The surface this binder covers combines helices and neighbouring loops, with nonpolar side chains bordered by arginines. It belongs to a NifU N-terminal domain-containing protein of the NIF FeS cluster assembly system, from Pseudomonadota. A structure prediction model supplies every structure and outcome here; nothing is measured.

Target: MYRRTVLEHSRHPRNFRRLDAPDRIAEGFNPLCGDKITVYLDLGEKSIQAITFEGTGCAISLASASMMMEAIQGRPLSEAGEMAQRAQDMFQNNAESAAQIDIEELQALGGVRAYPSRIKCATLAWKTLQAALNDATGAAQVSTE

Starting design, an 87-residue helical minibinder: RDGLLEFLDELEELFREAKDRARENGDSEEVVEAYQQYVEGVEAIKSDDEFRELFFEVLEEYAGDPNFFRIIADDIDLLLVLAVGDQ

A model of the two together, with the target as the first chain:
Amino acid sequence: MYRRTVLEHSRHPRNFRRLDAPDRIAEGFNPLCGDKITVYLDLGEKSIQAITFEGTGCAISLASASMMMEAIQGRPLSEAGEMAQRAQDMFQNNAESAAQIDIEELQALGGVRAYPSRIKCATLAWKTLQAALNDATGAAQVSTE
Amino acid sequence: RDGLLEFLDELEELFREAKDRARENGDSEEVVEAYQQYVEGVEAIKSDDEFRELFFEVLEEYAGDPNFFRIIADDIDLLLVLAVGDQ
Repeated sequence: MYRRTVLEHSRHPRNFRRLDAPDRIAEGFNPLCGDKITVYLDLGEKSIQAITFEGTGCAISLASASMMMEAIQGRPLSEAGEMAQRAQDMFQNNAESAAQIDIEELQALGGVRAYPSRIKCATLAWKTLQAALNDATGAAQVSTE
Repeated sequence: RDGLLEFLDELEELFREAKDRARENGDSEEVVEAYQQYVEGVEAIKSDDEFRELFFEVLEEYAGDPNFFRIIADDIDLLLVLAVGDQ
């Protein structure tokens, strides 16, 4: 079912903009294909008040990042961290991990498991989010290598 | 619309030729495999009515865009991933 929805995410990504003075910022880079994204977070007391991103990348990485925006906006911080780990596990591992993620349209990208170089396209945004959540300094950098 | 399959045939041949040229030039296996994935993506589009419809919408929307070929190549990669995920 999710073919059209995923394409629309890649063409018209959600929350595709910079934030002024974000509480957290992280930059992710996939050196294999040159994808680069920046994730911006504004934090509330225990939640993600706003999440946005900018970057350049292939359709797979943009679709994954766009779906991340919808999934993470407004979530508690602990939940966002767990979701980031589950998304990465789903792309890298077997169907058991896929069954544990709540985002059905993200599961449509599960075909990347057949193409190891594309797995990194799908995971980049989620690794970048995880870096932003984990770095108390408010500036982090991560690579899929 | 009637020319879509002809365009897909031409695109597939283009990617096969690029793959062969990359191999002849001694390009890395990553480059050769990238062209092969584009070939597989075109084949997936040709074999599925919904993928053909979705791909045609991209062709119509981005006709004349200076980044047209990069846009359709990216779209082909995404459609291939979706096709494999359905199986």

Each variant mutates the working design, the best binder so far, and is compared with it.

Problem. How do E40W in helix 2, E50R in helix 3 and L78K in helix 4 fare together?

Solution. The variant comes out far behind in the prediction. Originally, binder Glu40 hydrogen-bonds to target Tyr115, Glu50 pairs with target Arg3, and Leu78 rests against the target's Val6, Leu7, Ala59 and Ile60. The variant cannot be placed reliably, so its contacts are unknown. Charge repulsion and a buried lysine are plausible causes.

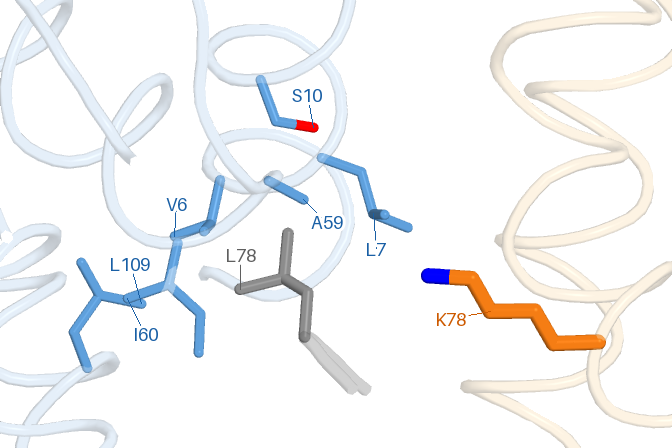
L78K overlaid on the earlier pose near target Val6, Leu7, Ala59 and Ile60, with the old side chain gray, the new orange and the target blue. These views use one predicted model apiece and draw its polar contacts as dashes; the description keeps to bonds found in a majority of the models.

Problem. What does E30H do in helix 2?

Solution. The score is essentially unchanged. Histidine, like glutamate before it, only grazes target Leu32, and the mutation is left out.

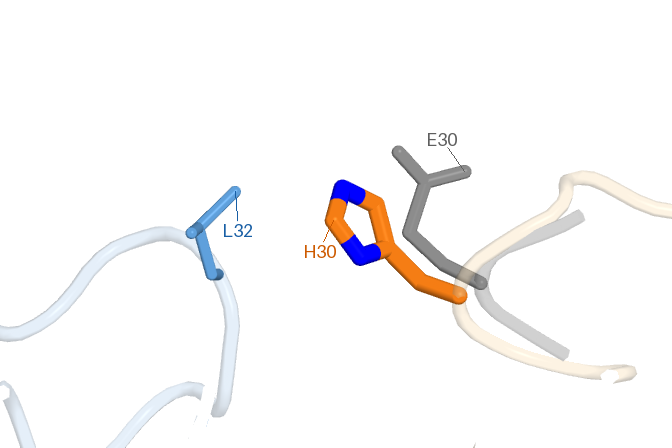
E30H beside target Leu32.

Problem. Does E33D, also in helix 2, make a difference?

Solution. The prediction is about level. Neither acid holds a lasting contact with the target, so the working design stands.

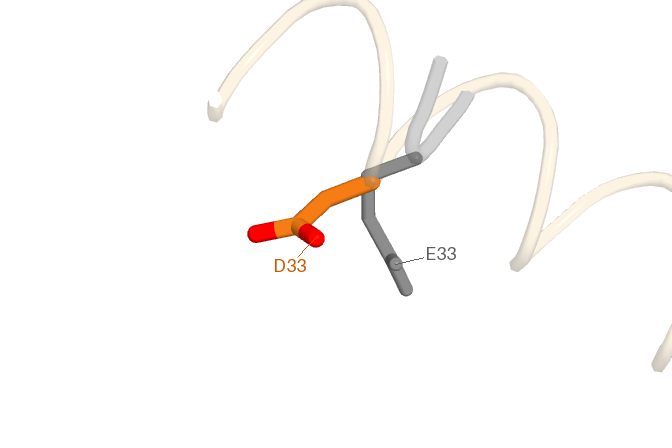
E33D, with no target residue near enough to draw.

Problem. What follows from D77Q in helix 4?

Solution. This variant is superior by the score and becomes the working design. The aspartate's salt bridge to target Arg118 gives way to a hydrogen bond and packing against the same residue. Glutamine is longer and neutral, and may lie along the arginine more comfortably.

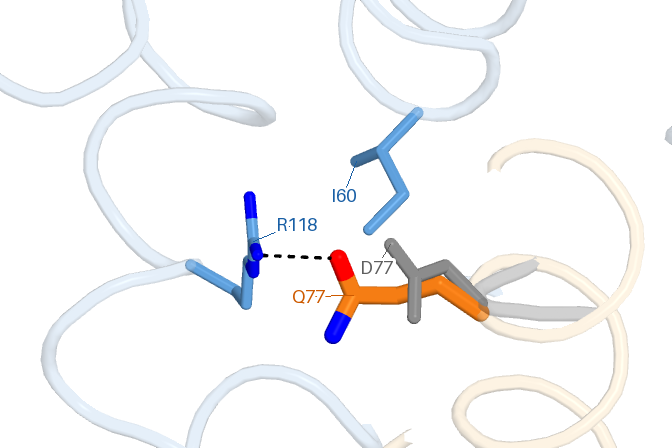
D77Q with target Ile60 and Arg118.

Problem. How does E53A in helix 3 combine with L80V in helix 4?

Solution. The pair falls behind in the prediction. Alanine gives up a salt bridge to target Arg4, while valine still meets target Tyr115, as leucine does. Either the lost charge or valine's shorter reach could be responsible.

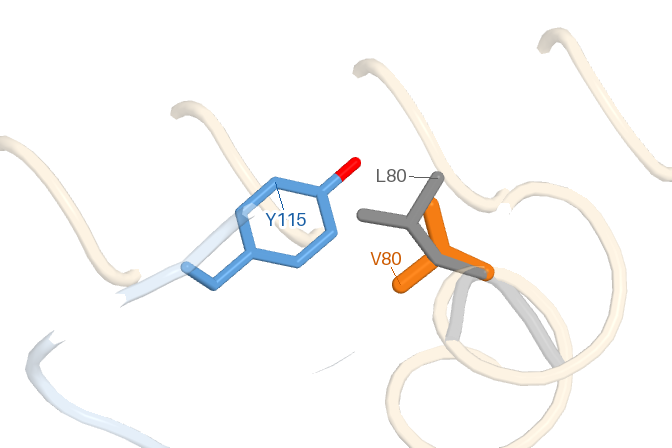
L80V against target Tyr115.

Problem. What happens with E40R and E50D?

Solution. By the score, the result is inferior. Arginine at 40 loses the hydrogen bond to target Tyr115 and hardly reaches the ring. The shorter aspartate at 50 keeps the salt bridge to target Arg3 but no longer packs against it. Both losses may matter.

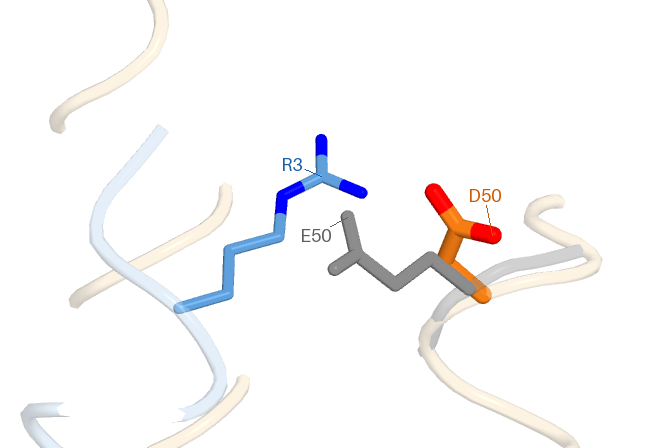
E50D beside target Arg3.

Problem. Where do F7L in helix 1, Q37E in helix 2 and L82I in helix 4 lead?

Solution. They roughly tie with the working design and are not kept. Position 7 stays off the interface. Glutamate at 37 retains contact with target Tyr115 and adds a salt bridge to target Arg118, though binder Gln77 loses its hydrogen bond there. Isoleucine at 82 keeps target Val6 but drops Arg3 and Ala108. Gains and losses may cancel.

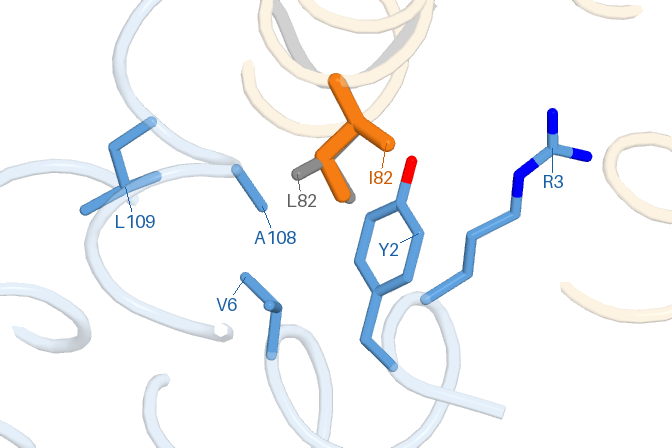
L82I among target Arg3, Val6 and Ala108.

Problem. What if E30H and Q37E are paired?

Solution. The pair comes out ahead in the prediction, and both are carried forward. Glu37 again adds packing and a salt bridge with target Arg118, a natural partner for an acid. Position 30 goes from grazing target Leu32 to packing on it, and both it and binder Glu33 gain hydrogen bonds to target Ser117. Since E30H alone changes little, the benefit may come from Q37E or the combination.

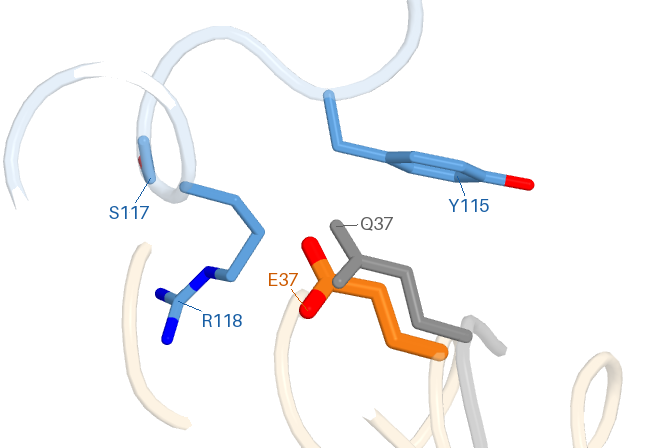
Q37E with target Tyr115, Ser117 and Arg118.

Problem. What is the effect of L80A alone?

Solution. It is inferior by the score. Alanine still touches target Tyr115, but a methyl group probably covers less of the ring than leucine, which would also fit the valine variant. Binder Val81 and Val84 gain contacts, while His30 loses its bond to target Ser117.

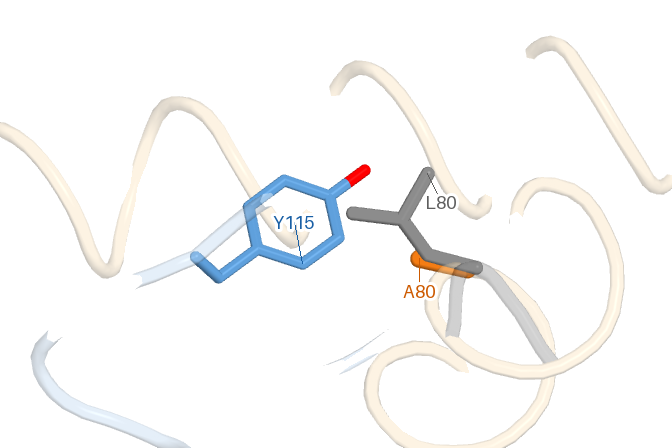
L80A against target Tyr115.

Problem. How do R1S, at the binder's amino terminus, E33D and L82I fare?

Solution. The prediction puts them ahead, and all three join the working design. The contacts do not explain why. Position 1 stays clear of the target, binder positions 30 and 33 lose their hydrogen bonds to target Ser117, and position 82 again keeps Val6 while releasing Arg3 and Ala108.

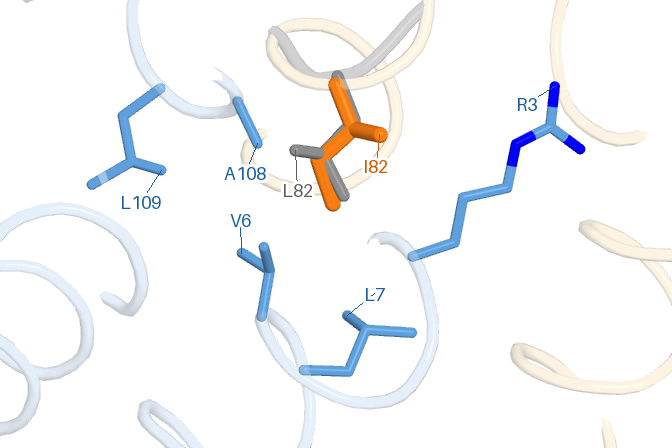
L82I near target Arg3, Val6 and Ala108.

Problem. What comes of A34T and S47R in helix 2, with V84A in helix 4?

Solution. The score barely moves, so none is adopted. Threonine turns a glancing contact with target Arg118 into a hydrogen bond, and position 47 remains unengaged. Alanine at 84 keeps target Gly111 but loses Tyr115, perhaps offsetting the new bond.

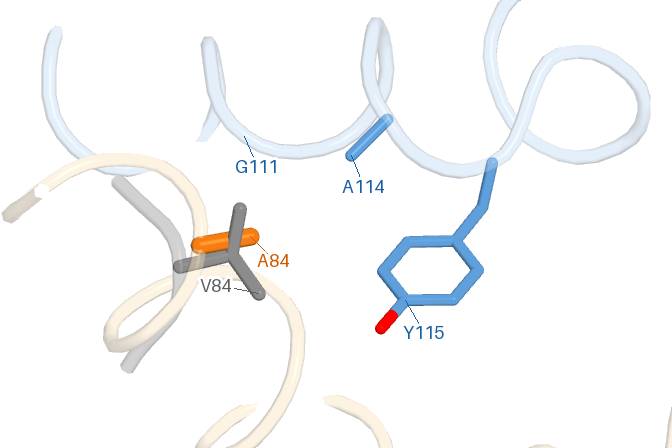
V84A with target Gly111, Ala114 and Tyr115.

Problem. How does L79F in helix 4 compare?

Solution. It finishes about even and is set aside. Phenylalanine reaches target Leu7, which leucine does not steadily touch in the working design, but binder Gln77 loses its packing on target Ile60. An added nonpolar contact need not be a net gain.

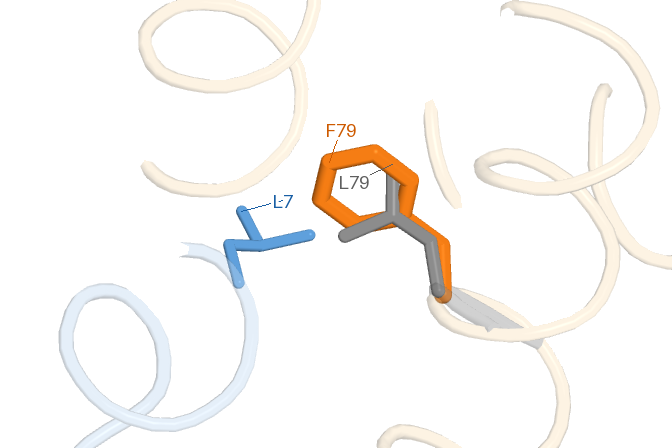
L79F beside target Leu7.

Problem. What does D86G do at the end of helix 4?

Solution. The prediction shows no real change, and the aspartate stays. Glycine forfeits a salt bridge to target Arg3 and just brushes Tyr2, while binder Asp33 gains a hydrogen bond to target Ser117. The bridge may be dispensable because binder Asp48 and Glu50 also pair with that arginine.

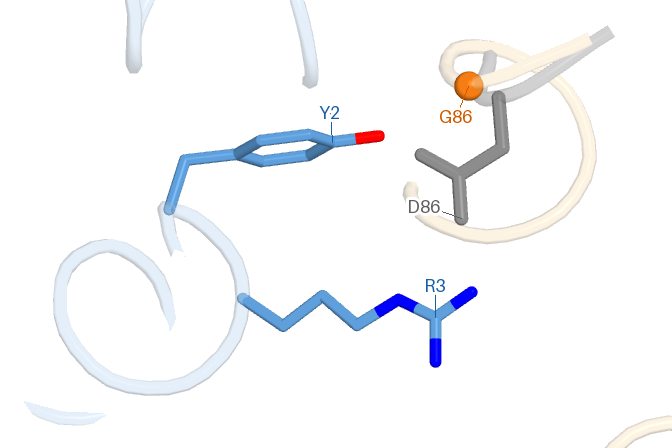
D86G near target Tyr2 and Arg3.

Problem. How does helix 3 take F51L, E53M and E61R?

Solution. The variant is on a par with the working design, which is retained. Leucine packs on target Arg3 as phenylalanine does. Before and after, position 53 only skims target Arg4 and position 61 skims target His12, with the new arginine also brushing Arg11. Such marginal contacts seem tolerant of change.

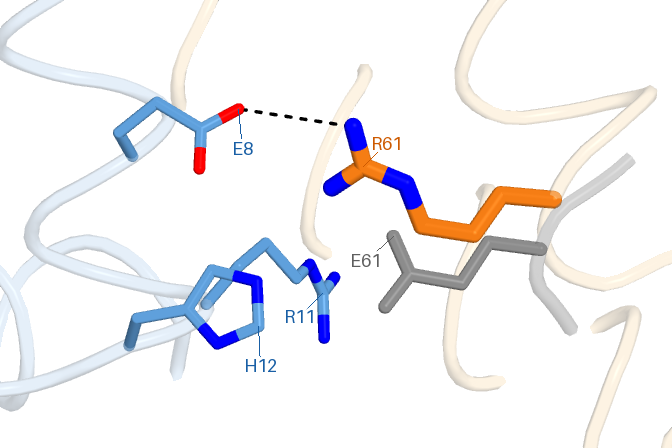
E61R near target Glu8, Arg11 and His12.

Problem. What results from E61L in helix 3 and D74V in helix 4?

Solution. This variant comes out behind. Leucine loses a faint contact with target His12, and valine grazes only Ala59 where aspartate also grazes the target's Gly57 and Cys58. These small changes explain little, though nonpolar groups may be ill suited to the interface rim.

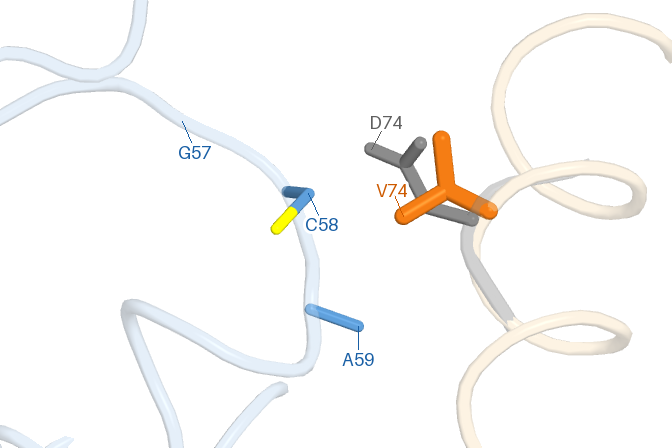
D74V beside target Gly57, Cys58 and Ala59.

Problem. How do F51L, L54D and Y62R, all in helix 3, perform?

Solution. The score marks them as inferior. Leu54 lies against the target's Arg3, Arg4 and Leu7; aspartate forms a salt bridge to Arg4 and keeps Leu7 but loses the packing on both arginines. Position 51 still meets target Arg3, and 62 still skirts target Arg11. Lost nonpolar coverage at 54 is a likely cause, though it is not isolated.

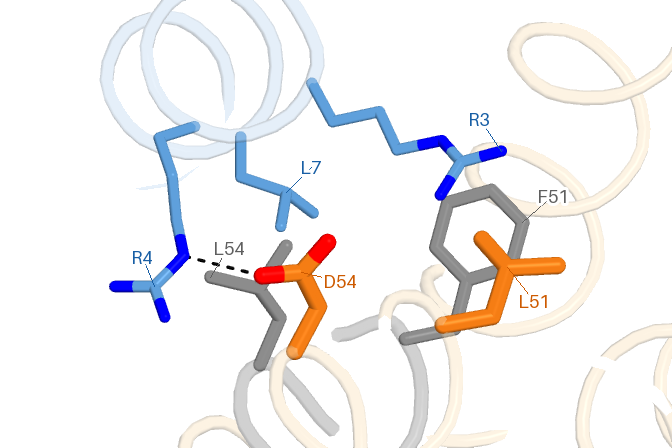
L54D and F51L with target Arg3, Arg4 and Leu7.

Problem. What about V58D in helix 3 with Q77W in helix 4?

Solution. In the prediction, they end up behind. Position 58 stays marginal, near target Arg11 and now Leu7. Tryptophan adds target Tyr115 to glutamine's contacts with Ile60 and Arg118, but binder Glu37 stops packing on Arg118 and Leu78 loses target Val6. The large ring may crowd its neighbours, or the new acid may sit poorly.

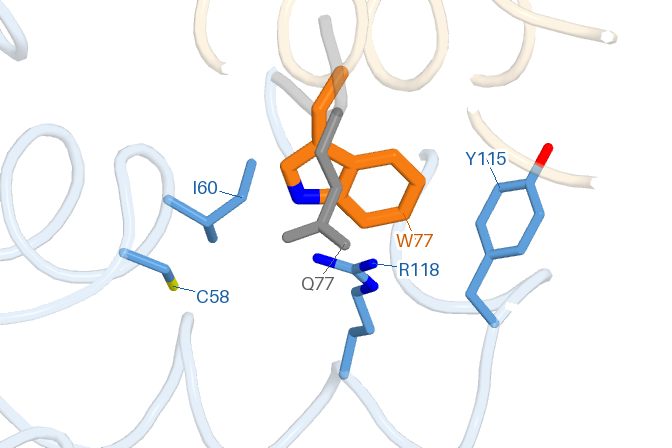
Q77W among target Cys58, Ile60, Tyr115 and Arg118.

Problem. What does E37H change?

Solution. It proves inferior by the score. Histidine keeps the contact with target Tyr115 but loses both packing and salt bridge with Arg118, and binder Gln77 slips off target Ile60. As a lone mutation, it supports the value of an acid here.

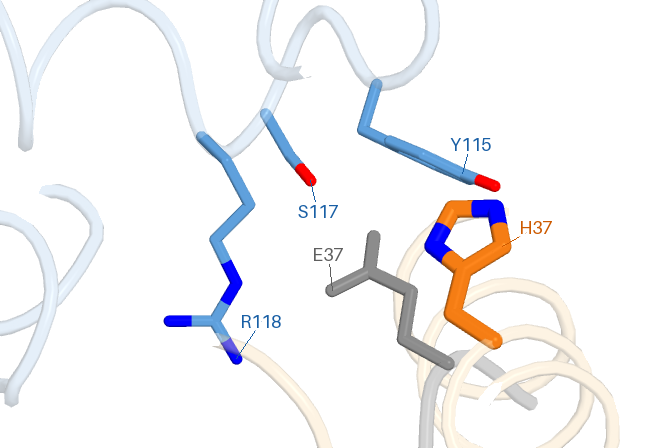
E37H with target Tyr115, Ser117 and Arg118.

The best design overall carries R1S, E30H, E33D, Q37E, D77Q and L82I. It comes out far ahead of the starting design in the prediction, with a confidently modelled interface.

Final design: SDGLLEFLDELEELFREAKDRARENGDSEHVVDAYQEYVEGVEAIKSDDEFRELFFEVLEEYAGDPNFFRIIADDIQLLLVIAVGDQ

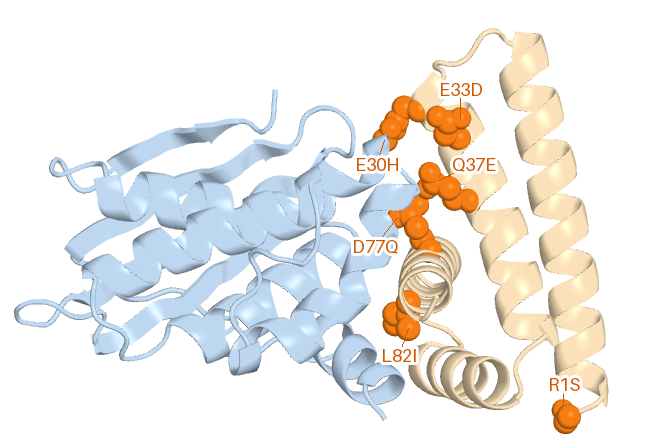
The final complex, with the target pale blue, the binder pale orange and the mutated side chains as orange spheres.

The predictions favor a nonpolar centre on binder helix 4. Leu78 covers the target's Val6, Leu7, Ala59 and Ile60; Val81 covers its Ile60, Leu109, Gly111 and Val112; and Ile82 meets its Val6. Binder Leu80 and Val84 lie against target Tyr115, and in helix 3, Leu54 covers target Leu7 and the adjacent arginines.

Around this centre, they favor acids facing the target's arginines: binder Glu37 at Arg118, Asp48 and Glu50 at Arg3, Glu57 at Arg4 and Asp75 at Arg11. Neutral Gln77 is preferred to aspartate beside target Arg118. Binder Glu40 hydrogen-bonds to target Tyr115, and His30 to the backbone of target Leu32.

The clearest things to avoid are shrinking binder Leu80 to alanine and exchanging Glu37 for histidine. Combined variants also caution against charges at 54 or 78, bulky replacements at 40 or 77, and a shorter or positive side chain at 50.